The target is a GAF domain-containing protein from Paenibacillus.

Target sequence: MDGGYTFAASDLQADRWREETGSDFAGIARLDEEGRLRWSALSGSTSTRTAQLTFKGARGDGFIATAIRSGRPTAYDARRASSMAGARSEPLLLAESLLAALALPCMERTGRLAGLLIFGRRSEEPYSENEIAGALAAFCQNRL

Starting minibinder sequence: MPLSERNLSARERRRLRRRRKQRILEPLAMIFQGLEDFLEELRAENGESGSAIERAIKALMPILYRIHLRIARSQ

In silico complex, binder last:
Amino acid sequence: MDGGYTFAASDLQADRWREETGSDFAGIARLDEEGRLRWSALSGSTSTRTAQLTFKGARGDGFIATAIRSGRPTAYDARRASSMAGARSEPLLLAESLLAALALPCMERTGRLAGLLIFGRRSEEPYSENEIAGALAAFCQNRL
Amino acid sequence: MPLSERNLSARERRRLRRRRKQRILEPLAMIFQGLEDFLEELRAENGESGSAIERAIKALMPILYRIHLRIARSQ
């Protein structure tokens, strides 16, 4: 889990980022030694099952896998998902009762995935383009 | 004592309703995760996709998600 990127992953950090993004849920995931994503911090979680959920990585069908494959922020919006083809479910959405969510893949300077930030709301207020850009800049910047 | 006999604030009632919803949604999330795990095992074991069992399971997952949406949105 190394490179030029430093990512502070604690429950206190997740609390601050959850509040700053106006989210009801925040999760920070990092790669383990085997290259698998693991939760390293959770904030606003209402289910003990969330920590037990496994990531499918790039092979999944939902917004998280889309973010990993593209390397770009990917949002989920339950209002659009219920009315549009292509919407993909994730166990996290069910476990935490989320109706809006945002996955931010944090990339190292080498282009490798360093970690993943996931934010969610239990209201149907989607993440705006300005909110997404601000979160990416604030939370996923490379360290020099 | 029944909670209906307490003088709960509107805020407390909303929190209780949210907790009740999550008690229903939590098992659905674990079922959904289990179906995803099962699909991965089928694919690894068979080395292909598109089996009748795989297709049936893939058809169930959106249904579970729609049930989730109805519950999460309900009063």

All structures and binding effects described here are computed predictions, and none has been measured.

## Variant 1: A29V and Y65R

Making the binder replacements A29V and Y65R together gives a large predicted loss in affinity. Originally, A29 in the first helix rests against target L94 and A95, while Y65 in the second helix lies against target Y76 and S89 and hydrogen-bonds to Y76. The variant cannot be placed reliably on the target, so its contacts are unknown. The starting design remains the current lead.

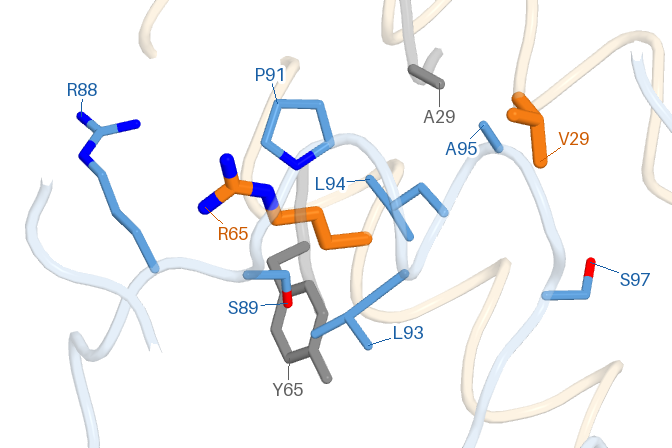
Binder replacements A29V and Y65R near target S89, P91, L94 and A95, with old side chains gray, new ones orange and target residues blue. Here and below, any dashes link polar atoms that lie close in one sampled model; the text follows the consensus of the predictions, so the two can differ.

## Variant 2: A29V

With A29V alone, predicted affinity falls, and the binding geometry is again uncertain. Branched valine may be too bulky for the space alanine occupies beside target L94 and A95. The loss is smaller than for the pair, suggesting that Y65R adds a cost of its own. Valine is not retained.

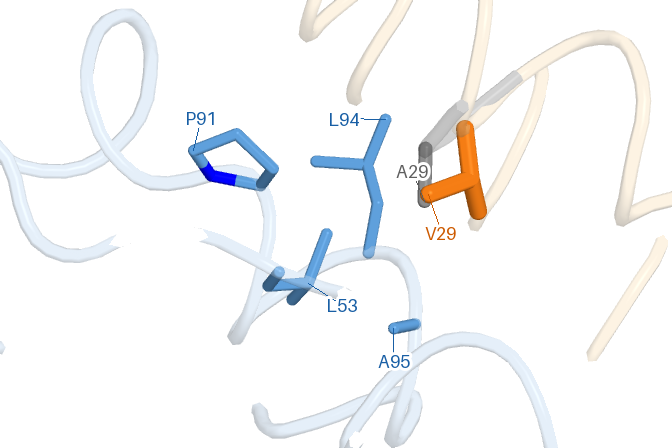
A29V beside target L53, P91, L94 and A95.

## Variant 3: A29S

A29S brings a predicted loss. No dependable model of the complex emerges, but even an added hydroxyl could crowd target L94 and A95, or be poorly satisfied among their nonpolar side chains. The current lead is unchanged.

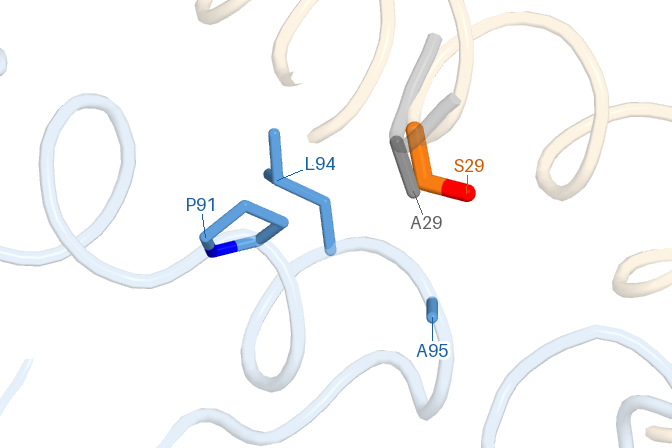
A29S near target P91, L94 and A95.

## Variant 4: Q22D and Y65R

When Q22D accompanies Y65R, predicted affinity falls. Binder Q22 normally hydrogen-bonds to target T46 and S97, which the shorter aspartate may not reach, and arginine lacks the ring that Y65 sets against target Y76. Because the variant's placement is uncertain and both residues change, neither explanation can be singled out. Both replacements are dropped.

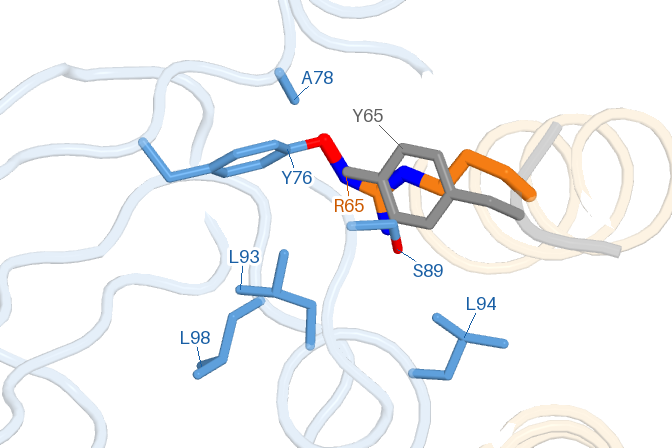
Y65R near target Y76, S89, L93 and L94.

## Variant 5: E26M

Predicted affinity rises with E26M. In the binder's first helix, glutamate hydrogen-bonds to target S47 and lies against R49. Methionine gives up S47, keeps R49 and reaches T50 and A95, suggesting that a flexible nonpolar chain suits this surface better than a carboxylate. On the second helix, binder H68 gains contact with target L93, including a backbone hydrogen bond, and binder A72 meets target S97. This variant becomes the current lead.

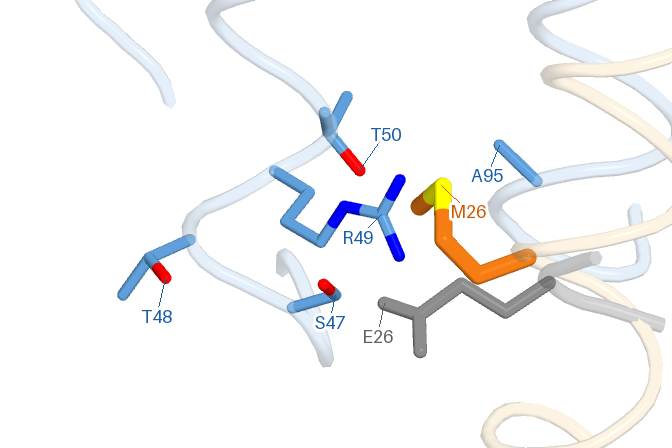
E26M among target S47, R49, T50 and A95.

## Variant 6: A29G

A29G yields a predicted gain. Where alanine presses against target L94 and A95, glycine only grazes these residues, along with L53 and P91. Binder F32 picks up target G86 and S89, and binder Q22 meets target R122, although binder H68 loses target L93. Glycine usually destabilizes a helix, but here removing the methyl group may let the helix settle more comfortably, consistent with the predicted losses for valine and serine. G29 is carried forward.

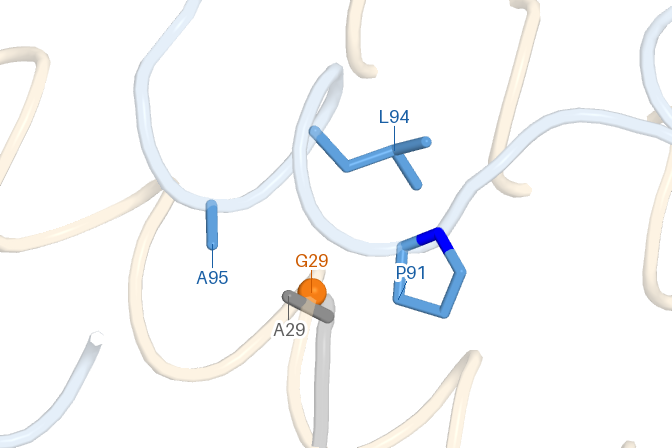
A29G facing target P91, L94 and A95.

## Variant 7: L25G and R73L

Predicted affinity falls sharply for the combination of L25G and R73L. Binder L25 lies against target S97, whereas glycine scarcely reaches the surface. At binder position 73, leucine preserves contact with target L99 and E124 but cannot form arginine's salt bridge to E124. Binder F32 also loses target G86 and S89, while binder Y65 gains target L94. The missing charge pair and a second glycine in the first helix are both plausible causes, and neither replacement is kept.

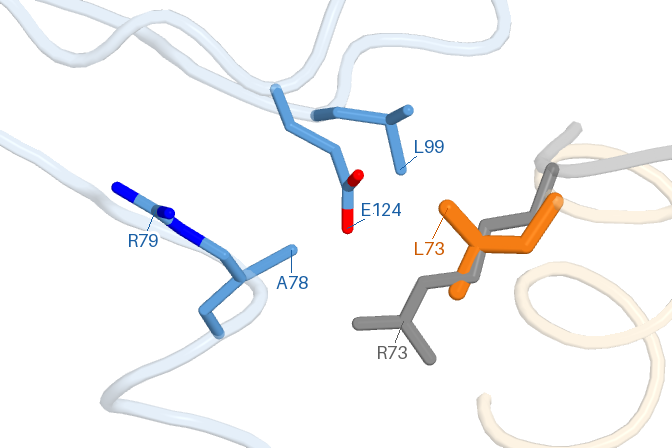
R73L near target A78, R79, L99 and E124.

## Variant 8: E40D and P62E

Together, E40D and P62E produce a predicted gain. Binder E40 forms salt bridges with target K56 and R59, and the shorter aspartate retains only that with K56. In the second helix, P62 makes marginal contact, whereas glutamate lies against target S83 and M84 and hydrogen-bonds to the M84 backbone. Binder F32 trades target G86 for E90. Removing proline may also steady the helix, but the contributions cannot be separated. Both replacements enter the current lead.

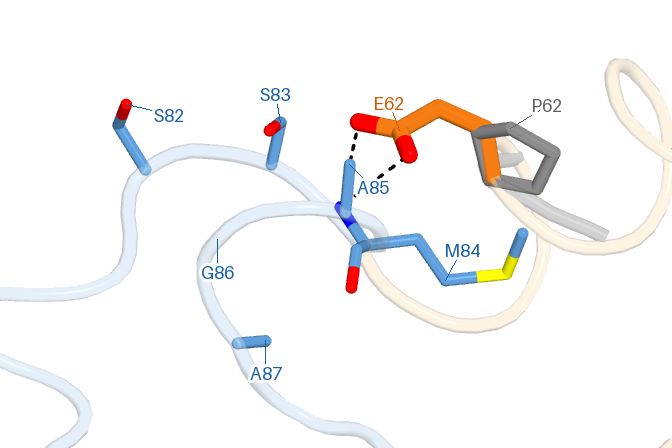
P62E beside the target loop containing S83, M84 and G86.

## Variant 9: L25S

On introducing L25S, predicted affinity rises. The binder's leucine contact with target S97 gives way to a hydrogen bond between serine and the backbone of target A95. A small polar residue appears to suit this site, offering a hydroxyl that neither leucine nor glycine has. Since leucine is dispensable, the earlier predicted loss with L25G and R73L probably does not reflect reduced bulk at position 25 alone. S25 is retained.

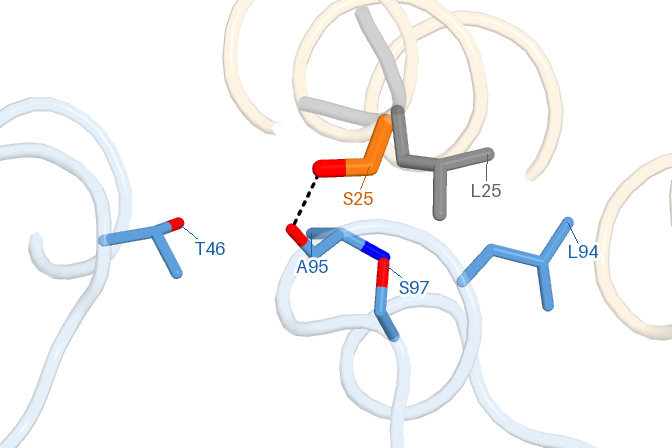
L25S near target T46, L94, A95 and S97.

## Variant 10: G29Y

G29Y causes a large predicted loss. Tyrosine makes fuller contact than glycine with target P91, L94 and A95, and binder H68 regains target L93. However, binder S25 loses its hydrogen bond to target A95, and binder M26 loses target T50 and A95. The ring probably wedges the first helix away from the surface, gaining its own contacts at its neighbors' expense. The current lead keeps glycine.

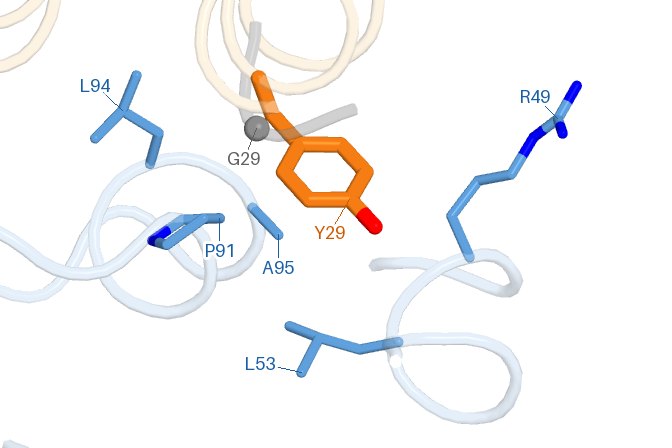
G29Y among target L53, P91, L94 and A95.

## Variant 11: R15A and P27L

The pair R15A and P27L gives a predicted gain. Neither binder position touches the target consistently, before or after. Binder Y65 gains target G86, but binder F32 and E62 lose contact with target M84, and the hydrogen bond from binder S25 to target A95 disappears. These shifts do not explain the result. Alanine and leucine both favor helices, and removing proline could regularize the first helix, although neither replacement is tested alone. Both are carried forward.

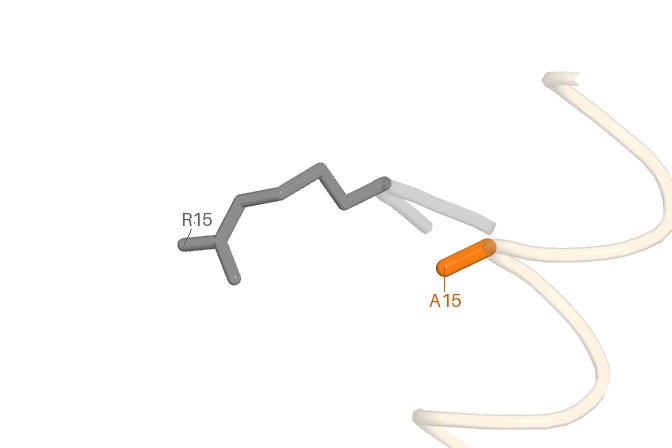
R15A, with no target residue close enough to be drawn.

## Variant 12: E36Y

E36Y leaves predicted affinity essentially unchanged. Binder E36 contacts target K56 and P91 but lies near the like charge of target E90. Tyrosine keeps these contacts, removes the charge and hydrogen-bonds to the backbone of target D61 and G62. Meanwhile, binder M26 loses target T50 and binder Y65 loses target G86, which may offset any benefit. The replacement is not adopted.

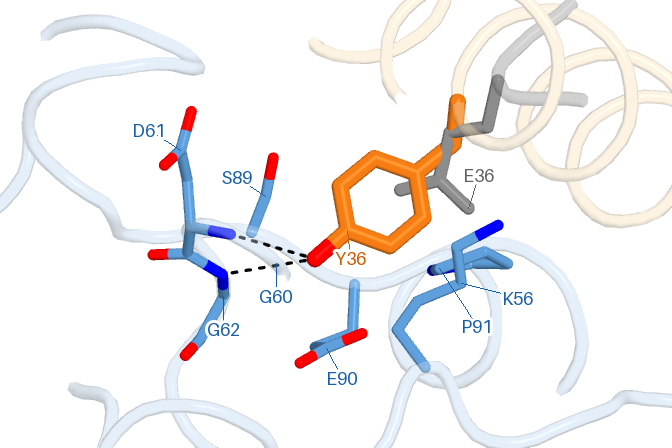
E36Y near target K56, D61, G62, E90 and P91.

## Variant 13: Q33F and K58L

With Q33F and K58L, predicted affinity holds about level. Binder Q33 contacts target L53 and P91 and hydrogen-bonds to both the side chain and backbone of T54. Phenylalanine forfeits these bonds but covers target L53, T54, K56 and P91, perhaps compensating with nonpolar contact. Binder position 58 goes from brushing target A87 to making no consistent contact, and binder M26 loses target T50. The current lead stands.

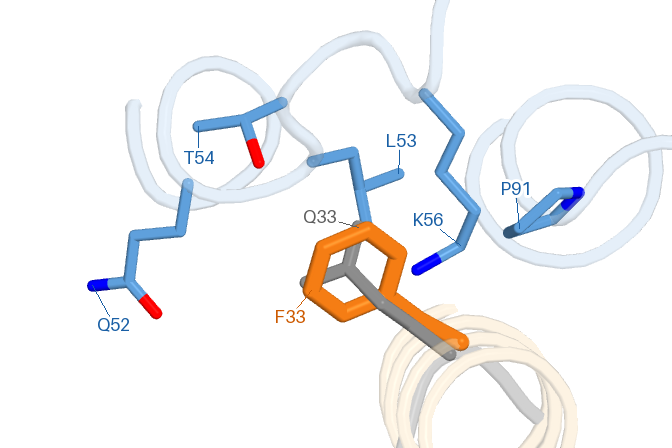
Q33F against target L53, T54, K56 and P91.

## Variant 14: E62A

No appreciable change in predicted affinity follows E62A. In the current lead, binder E62 hydrogen-bonds to the backbone of target G86, whereas alanine makes no lasting contact. That bond therefore seems to contribute little, and any earlier benefit of P62E may have come from removing proline. Glutamate stays.

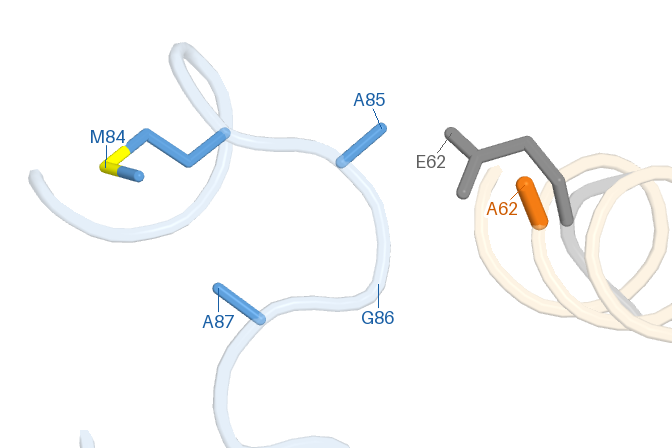
E62A near target M84, A85, G86 and A87.

## Variant 15: M30I

M30I is about neutral for predicted affinity. Binder M30 extends across target R49 and L53, while the shorter, branched isoleucine only skims R49. Methionine's reach thus appears unnecessary at this position, and the current lead is left as it is.

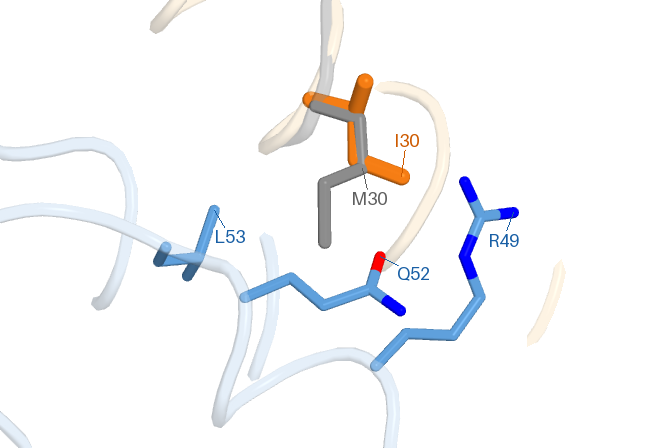
M30I beside target R49, Q52 and L53.

## Variant 16: F32Y

Predicted affinity stays much the same with F32Y. Both binder rings contact target E90, P91 and L94, but tyrosine exchanges target G86 and S89 for M84. The shared aromatic contact probably matters more than the hydroxyl, which finds no hydrogen-bond partner on the target. Phenylalanine is kept.

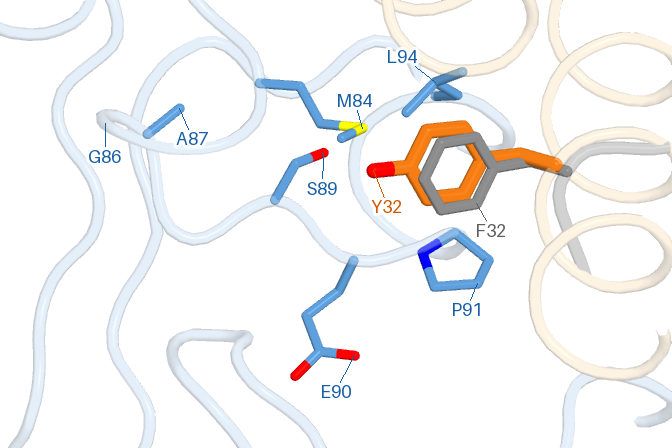
F32Y near target M84, G86, S89, E90, P91 and L94.

## Variant 17: E36L

E36L gives neither a clear predicted gain nor a clear loss. Leucine removes the charge near target E90 and still touches P91, but it loses K56, and binder Y65 loses target G86. Taken with E36Y, this suggests that any repulsion from target E90 is minor or offset by the neighboring K56. The replacement is not kept.

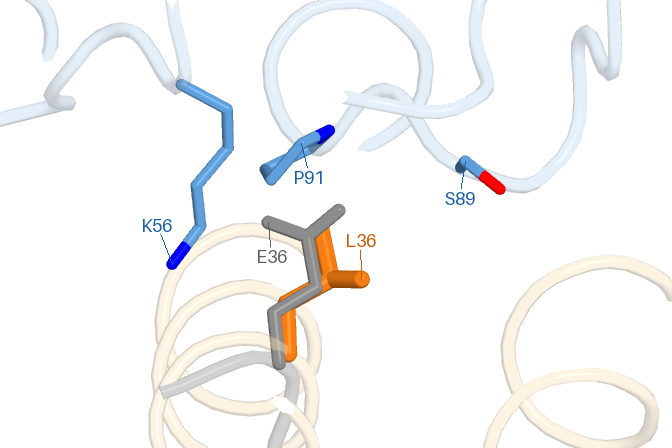
E36L near target K56, S89 and P91.

## The final design and the target's preferences

The best design is variant 11, which carries R15A, L25S, E26M, P27L, A29G, E40D and P62E. Its predicted affinity is far above that of the starting design, and its interface is modelled with confidence.

Final sequence: MPLSERNLSARERRALRRRRKQRISMLLGMIFQGLEDFLDELRAENGESGSAIERAIKALMEILYRIHLRIARSQ

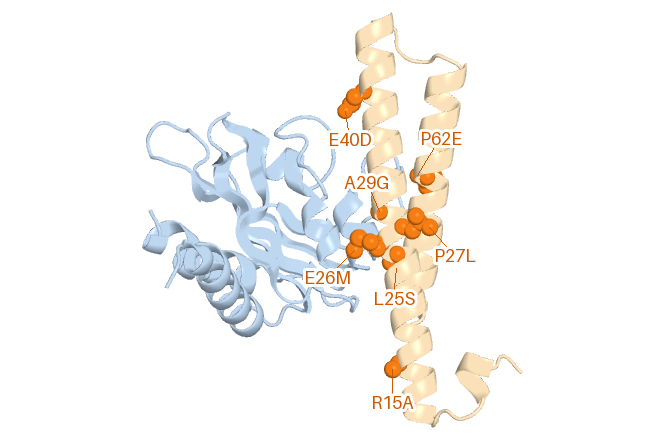
The final complex, with the target pale blue, the binder pale orange and side chains that differ from the start shown as orange spheres.

The predictions favor a first helix that fits closely against target P91, L94 and A95. Binder position 29 does best as glycine, with every residue tried that is larger than alanine giving a predicted loss. Position 26 favors methionine against target R49, T50 and A95, and position 25 favors a small polar serine, which in the final model hydrogen-bonds to target S97. Either phenylalanine or tyrosine serves at position 32, over target P91 and L94.

Other interface contacts seem worth preserving, although their individual contributions are not established. Binder D37 and D40 supply negative charge to target K56, binder R73 pairs with target E124, and binder Y65 hydrogen-bonds to target Y76. Binder H68 contacts target L94 and bonds to the backbone of L93 and L98. Binder positions 30, 33, 36 and 62 appear more tolerant of substitution.

The predictions also lean toward helix-forming residues in place of proline at binder positions 27 and 62, though both changes occur in pairs. They argue against Y65R in the combinations tried, against combining L25G with R73L, and most clearly against adding bulk at position 29.